A Minibinder for a PASTA Domain: Mutations at a Mixed Charged and Nonpolar Surface

The surface covered by this binder is a patchwork, in which one face of a helix lies beside the edge of a strand and a short glycine-containing loop, with nonpolar side chains set among charged ones. It belongs to a PASTA domain-containing protein from an Acidobacteriota bacterium. PASTA domains are best known from bacterial cell-wall enzymes and kinases, where many of them recognize peptidoglycan. The binder is a helical minibinder of 73 residues.

Target sequence: MRARVPVPDQQASIPTPSQTVSTSPSAVTSGTVVLDVEQGGIVVPSFSGKSVRSSIELAQSSGLDLEVVGSGVAQDQSPPAGARVVNGTRIKVRFGR
Starting design: SMRDYRELRRIYEDAMRRGDRELFLRGVERVLRRNGASRRLQRKVRRMFYEFPDPDLEDFPMVVVMEMRREQQ

This is the structural model for those sequences.
């Protein structure tokens, strides 16, 4: 027999979670306060449908600066969900009913 | 701060129990002044307050804390 001994079940090494590099290599977004989108940074979450309170909590946990416009539930945002921005970027979210 | 948030929430609950949203605004303004908030921030928060209908006022304590934190930065 050849030495192919070691077939480890080393399948568990890369739990998919966060590999993330996601290769979103150049979601180049410009026109707002997005400055360093080529690498790193924070992916702007979706605020759509969230309350003002939940949106504030989400922005704070994401390292973003939320600008609240109106009240109710989030209907629109800028930058859009998925944009890559630097820490502390202001995200303007319009709320309404 | 978390202490300010809890105080604002208590003021909110008391004001709603009494049916007096202006009582809540006065409490908000008191907390803002105690924290050294600028007149610009005080005017902004007052304007925002009147944009919140009663059902949404439950969220306002968090808005106030966020705005104070933003001004410090």
């Amino acid at each position: 027999m050849r030495a192919r001994v070691p077939v480890p079940d080393q399948q568990a090494s890369i739990p998919t979670p966060s590999q993330t590099v996601s290769t979103s290599p150049s979601a180049v977004t410009s026109g707002t306060v997005v400055l360093d989108v080529e690498q790193g940074g924070i992916v702007v979450p979706s605020f759509s449908g969230k309350s003002v309170r939940s949106s504030i909590e989400l922005a704070q946990s994401s390292g973003l600066d939320l600008e609240v416009v109106g009240s109710g539930v989030a209907q629109d945002q800028s930058p859009p969900a998925g944009a890559r921005v630097v820490n502390g970027t202001r995200i303007k979210v319009r709320f309404g009913r | 701060s978390m202490r300010d948030y809890r105080e604002l929430r208590r003021i909110y609950e008391d004001a709603m129990r009494r049916g007096d949203r202006e009582l809540f605004l006065r409490g908000v303004e008191r907390v803002l002044r105690r924290n050294g908030a600028s007149r610009r921030l005080q005017r902004k928060v007052r304007r925002m307050f009147y944009e919140f209908p009663d059902p949404d006022l439950e969220d306002f304590p968090m808005v106030v804390v966020m705005e104070m934190r933003r001004e410090q930065q």

The structures and the binding outcomes below were all computed, the latter from how a structure prediction model scored each interface; nothing was measured.

On the target, Val52, Arg53, Ile56 and Glu57 lie on the helix, Asp65 to Val68 and Arg90 on strands, and Ser71, Gly72 and Arg97 in loops. In the starting design, helix 4 of the binder supplied most of the contacts. Its Asp56 hydrogen-bonded to Ser71 and to the backbone of Gly72, and formed a salt bridge with Arg97. Met62 and Met66 covered nonpolar parts of the target helix, and Arg70 paired with Asp65 and Glu67. From helix 3, Lys44 also paired with target Glu67, Met48 lay against Val68, and the loop residue Phe52 rested on Ser71. The starting design served as the first running best.

The first candidate carried the mutation M66L, in helix 4. It was predicted to bind far more weakly, and the starting design was kept. Met66 had lain against Ile56 and Leu66 of the target. Leucine is also nonpolar, so a loss of this size was not obvious from chemistry alone. The model could not place this candidate with confidence, so its contacts do not explain the result.

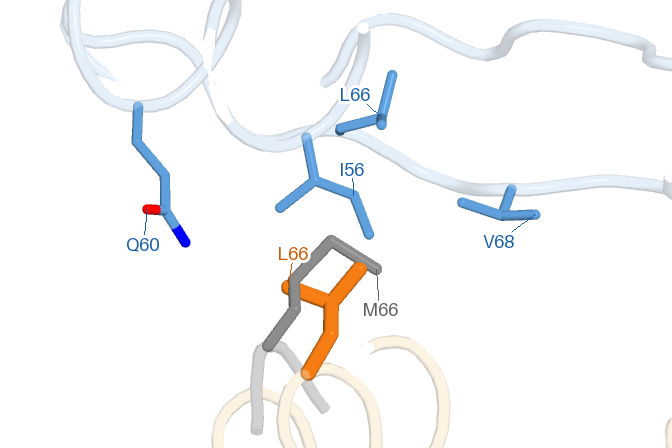
Close-up of M66L, with the old side chain in gray, the new one in orange and target residues Ile56, Gln60, Leu66 and Val68 in blue. Each close-up shows one of several predicted models, with close polar atoms joined by dashes; a bond that most other predictions lack is treated as absent in the text.

The next candidate combined D56Q + M66F. By the score it was far inferior to the running best, which stayed unchanged. Glutamine is polar but uncharged, so it could not replace the salt bridge from Asp56 to Arg97, and that may have contributed. Phenylalanine kept position 66 nonpolar but made it aromatic and bulkier. The predicted placement was again unreliable, and the two effects cannot be separated.

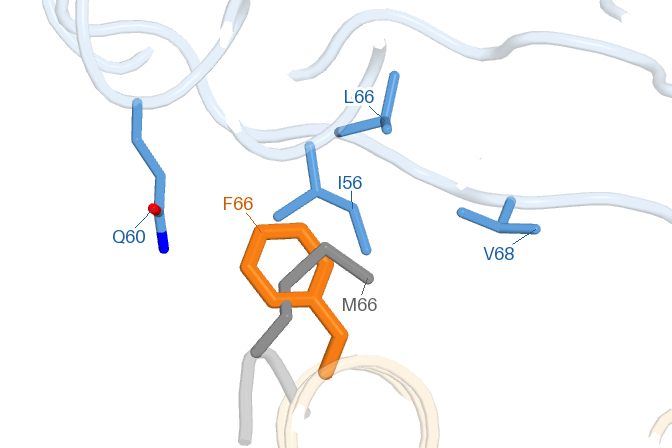
Close-up of M66F, with target residues Ile56, Gln60, Leu66 and Val68.

D56E was then tested alone. Computed binding went down sharply, and the mutation was not kept. Glutamate has the same negative charge as aspartate, with a side chain one carbon longer. Asp56 had contacted Ser71, Gly72 and Arg97 together, and the extra length may have suited that close arrangement poorly. This is only an inference, since the model gave no trustworthy position for the new side chain.

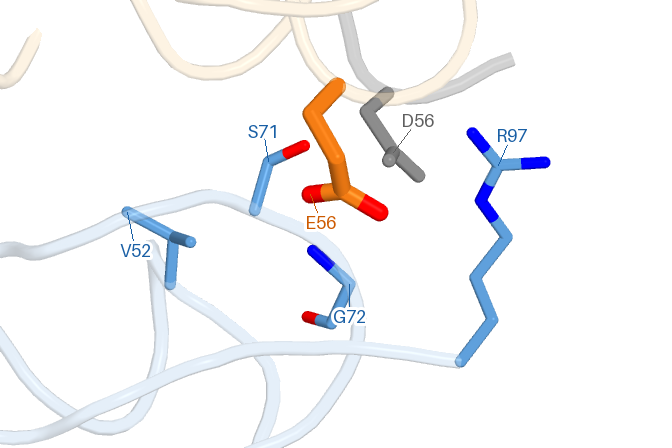
Close-up of D56E, with target residues Val52, Ser71, Gly72 and Arg97.

The next candidate carried M62L, one turn of helix 4 before Met66. It came out ahead in the prediction, by a plain margin, and became the running best. Met62 had touched Arg53, Ile56 and Glu57 on the target helix, whereas Leu62 kept only the contact with Arg53. The contacts therefore do not account for the gain. What can be said is that the smaller contact footprint of leucine carried no predicted penalty here.

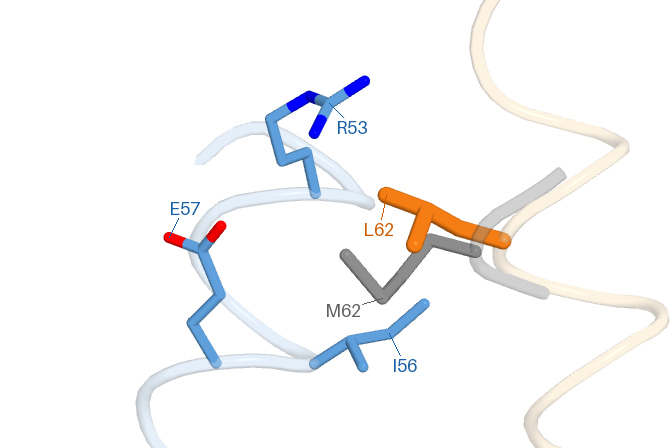
Close-up of M62L, with target residues Arg53, Ile56 and Glu57.

K44M + R70L replaced two positively charged residues with nonpolar ones. The modelled interface deteriorated badly, and the running best still carried only M62L. Lys44 had formed a salt bridge with target Glu67, and Arg70 had paired with both Asp65 and Glu67 while hydrogen-bonding to the backbone of Leu66. Neither methionine nor leucine can pair with an acidic residue, which probably hurt. The candidate had no dependable pose, and the pair does not show which loss mattered more.

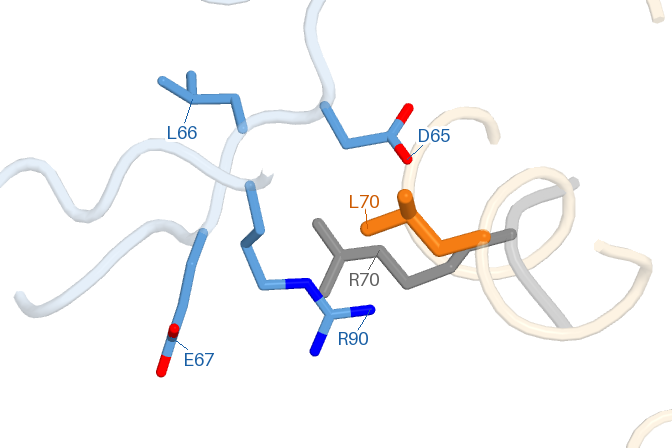
Close-up of R70L, with target residues Asp65, Leu66, Glu67 and Arg90.

D56Q + R70Y altered both ends of helix 4's polar contacts. The candidate was predicted to bind much more weakly, and it was set aside. Tyrosine offers an aromatic ring and a hydroxyl group but no positive charge for Asp65 and Glu67, while glutamine lacks the negative charge that had faced Arg97. Losing charge at both positions is a likely cause. Their separate shares remain unknown, and the interface was not confidently modelled.

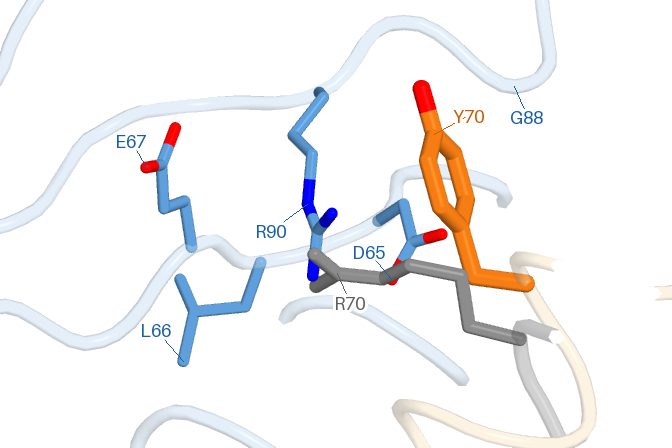
Close-up of R70Y, with target residues Asp65, Leu66, Glu67, Gly88 and Arg90.

D59A shortened a helix 4 side chain near the target helix. It fell far behind in the prediction, so Asp59 was retained. Asp59 had made only slight contact with Val52 and Arg53, and Ala59 in fact lay more firmly against both. The candidate did, however, lose the hydrogen bond from Asp56 to Ser71. Removing a negative charge beside the positive Arg53 may also have been unfavorable, despite the closer contact.

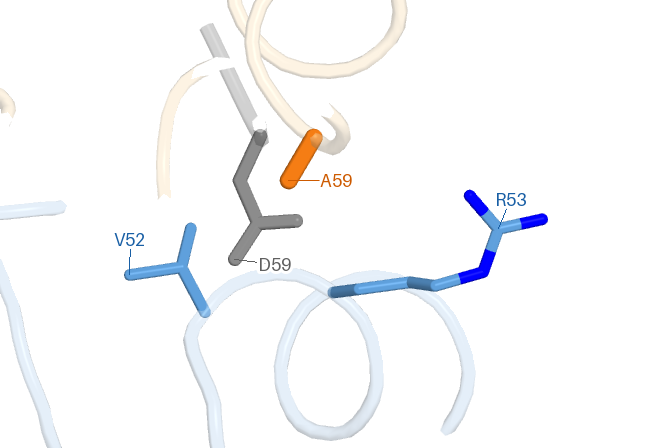
Close-up of D59A, with target residues Val52 and Arg53.

P53F changed the loop between helices 3 and 4. The modelled interface improved greatly, and the new running best carried M62L + P53F. Pro53 had only grazed Ser71. Phe53 made a backbone hydrogen bond to Ser71, and its side chain covered parts of Ser71, Gly96 and Arg97. The gain could have come from the large aromatic surface, from the backbone contact, or from the removal of proline, and this mutation alone could not distinguish them.

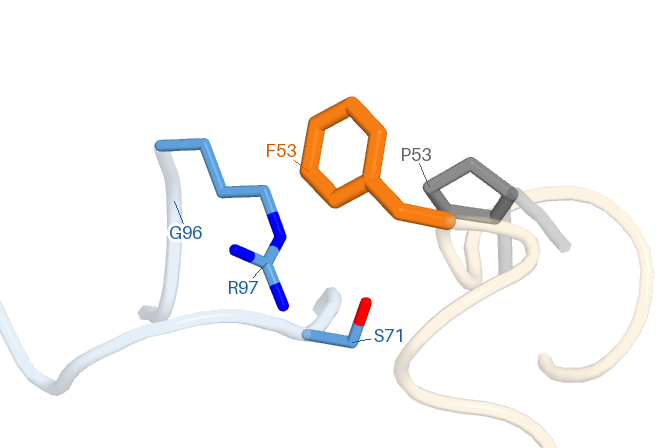
Close-up of P53F, with target residues Ser71, Gly96 and Arg97.

F53G removed the side chain at that same position. Computed binding was about the same, and Phe53 was retained. Gly53 gave up the contacts with Gly96 and Arg97 but kept the backbone hydrogen bond to Ser71. This suggests that the phenyl ring was not essential to the predicted binding.

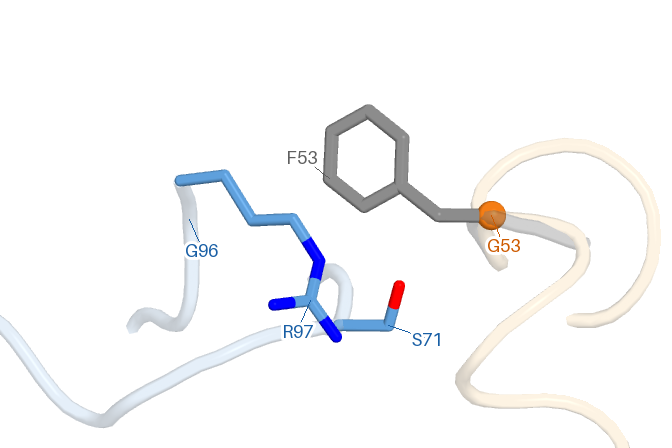
Close-up of F53G, with target residues Ser71, Gly96 and Arg97.

F52T addressed the neighboring loop residue. By the score the candidate was far inferior, and it was not carried forward. In the running best, Phe52 lay against Val52, Val68, Gly70 and Ser71 of the target, while Thr52 reached only Ser71. Threonine is smaller and more polar, so the loss of nonpolar contact with the two valines probably weakened the modelled interface.

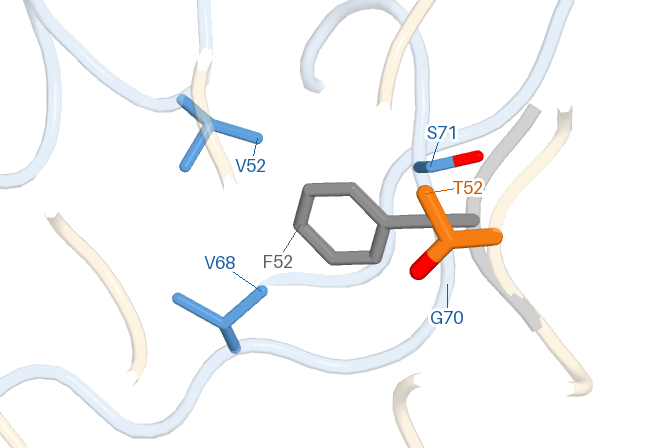
Close-up of F52T, with target residues Val52, Val68, Gly70 and Ser71.

E51K reversed the charge at the end of helix 3. The prediction showed no meaningful change, and Glu51 stayed. Glu51 had sat at the margin of the interface, near Gly70 and Ser71. Lys51 rested on Gly70 and made its own backbone hydrogen bond to Ser71, while the one from Phe53 disappeared. That exchange may explain the even result.

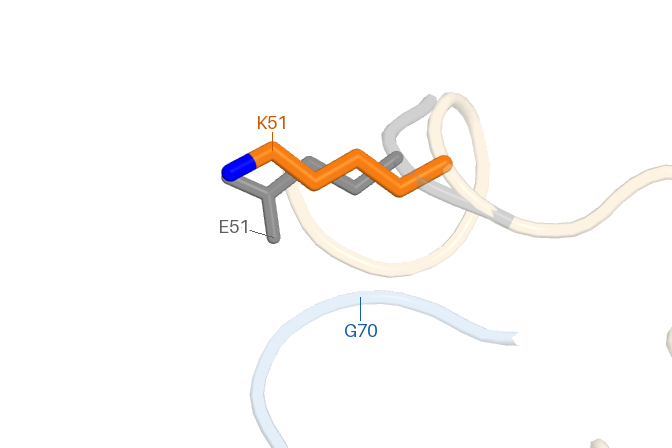
Close-up of E51K, with target residue Gly70.

R34E + P55E introduced two negative charges, one in helix 2 and one at the start of helix 4. The candidate was predicted to bind more tightly, by a plain margin, and the running best became M62L + P53F + R34E + P55E. Pro55 had made only slight contact with Arg97, whereas Glu55 lay against it and formed a salt bridge. Position 34 had no lasting contact with the target before or after. The new charge pairing is a plausible source of the gain, but the mutations were not tested separately.

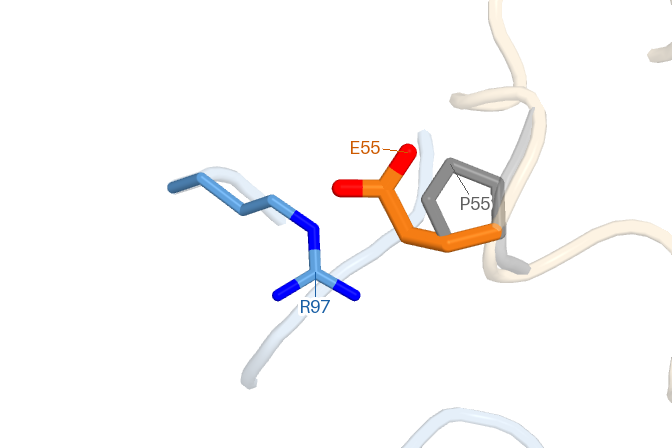
Close-up of P55E, with target residue Arg97.

D56E was tested again, now in the improved background. Computed binding went down, clearly though not drastically, and Asp56 was kept. This time the side chain could be placed: Glu56 touched Gly72 but lost the hydrogen bonds to Ser71 and Gly72 and the salt bridge with Arg97. A new backbone hydrogen bond from Glu51 to Ser71 did not make up for this. The same charge on a longer side chain again seemed a poor substitute.

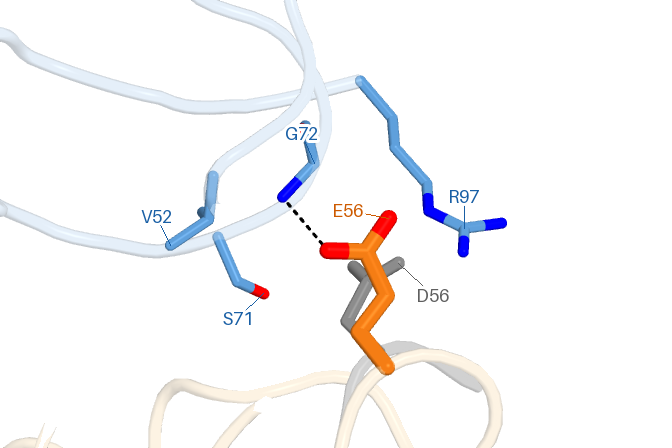
Close-up of D56E in the later background, with target residues Val52, Ser71, Gly72 and Arg97.

F53P put proline back at position 53. The candidate was predicted to bind far more weakly, and Phe53 remained. Pro53 made only marginal contact with Ser71 and Arg97, without the backbone hydrogen bond to Ser71 that both phenylalanine and glycine had made. A contact gained between Met66 and target Leu66 did not compensate. Because glycine had been tolerated, the problem appears to lie with proline itself more than with the missing ring.

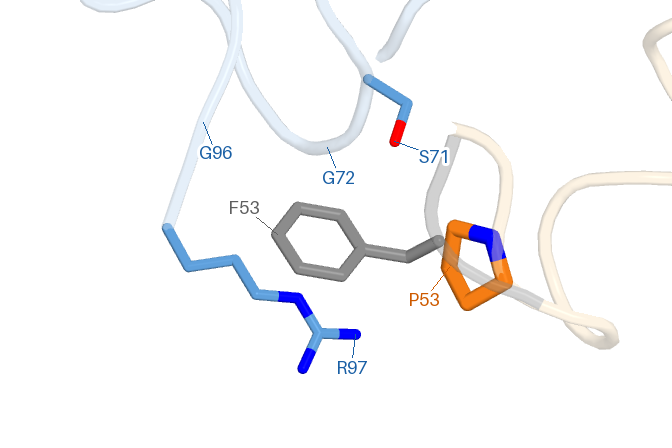
Close-up of F53P, with target residues Ser71, Gly72, Gly96 and Arg97.

K44A + D56W removed one charge from helix 3 and another from helix 4. The modelled interface deteriorated severely, and neither mutation was kept. Ala44 no longer reached the target, which ended the salt bridge with Glu67. Trp56 covered Gly72 but made none of the polar contacts of Asp56. Met48 also lost its contact with Val68. Lost charge pairing probably contributed, though the share of each mutation is unknown.

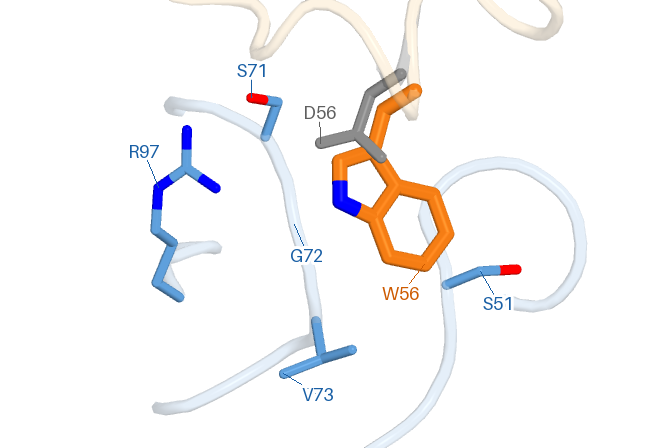
Close-up of D56W, with target residues Ser51, Ser71, Gly72, Val73 and Arg97.

V63E placed a negative charge in helix 4. It came out far behind in the prediction, and Val63 was retained. Val63 had only brushed against Val52 and Ile56, both nonpolar, and a charged side chain is probably unfavorable beside them. No reliable pose was available to test that explanation.

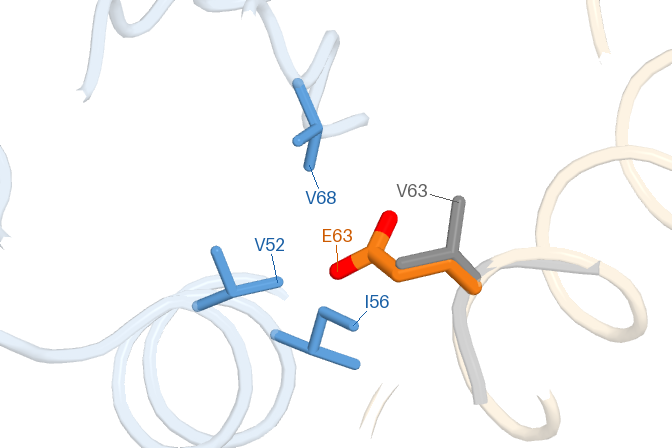
Close-up of V63E, laid onto the earlier design's pose, with target residues Val52, Ile56 and Val68.

D59S + L62N changed two helix 4 residues that faced Arg53. The candidate was far inferior by the score, and the running best was unchanged. Asp59 had by then formed a salt bridge with Arg53, which uncharged serine cannot do, and asparagine replaced nonpolar Leu62 with a polar group. Either change could have done harm, but the model did not place the candidate well enough to tell.

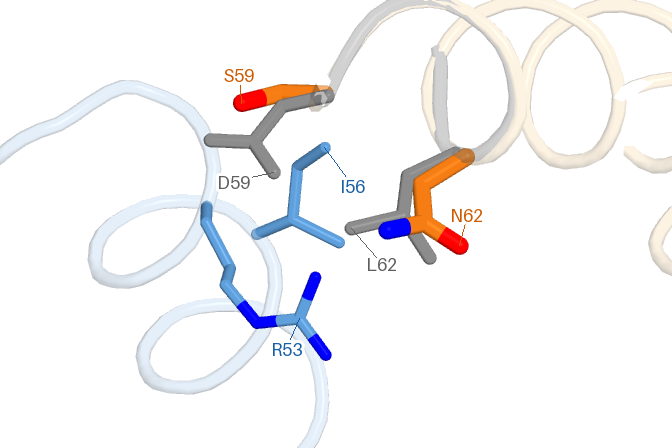
Close-up of D59S + L62N, laid onto the earlier design's pose, with target residues Arg53 and Ile56.

The overall best was therefore the design carrying M62L + P53F + R34E + P55E, predicted to bind far more tightly than the starting design.

Final design: SMRDYRELRRIYEDAMRRGDRELFLRGVERVLRENGASRRLQRKVRRMFYEFFDEDLEDFPLVVVMEMRREQQ

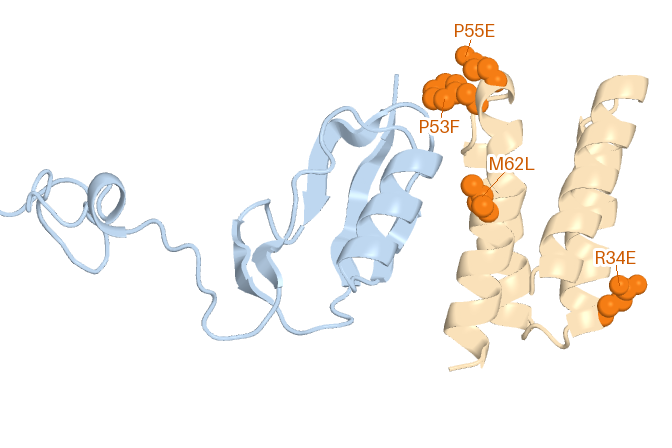
The whole final complex, with the target in pale blue, the binder in pale orange and the side chains that differ from the start as orange spheres.

Taken together, the predictions favor a binder that matches this target's charges while keeping its nonpolar contacts. Position 56 carried much of the interface and favored aspartate: glutamate alone was worse in both backgrounds, and glutamine and tryptophan appeared only in failing combinations. Near Arg53, position 59 favored a negative charge, since alanine alone was much worse. Glutamate at 55 probably helps by pairing with Arg97, although it was tested only with R34E. Positive residues at 44 and 70 suit the acidic pair Asp65 and Glu67, but every replacement there came with another mutation.

Among the nonpolar positions, 52 favored phenylalanine over threonine, 62 favored leucine over methionine, and 66 favored methionine over leucine. At 63, valine was much preferred to glutamate. Position 53 tolerated phenylalanine or glycine about equally, and proline is best avoided there. Position 51 accepted either charge. The predictions thus advise against giving up charges that face Arg53, Arg97 or the acidic strand, and against placing a charge beside Val52 and Ile56. Whether any of these designs truly binds remains to be tested.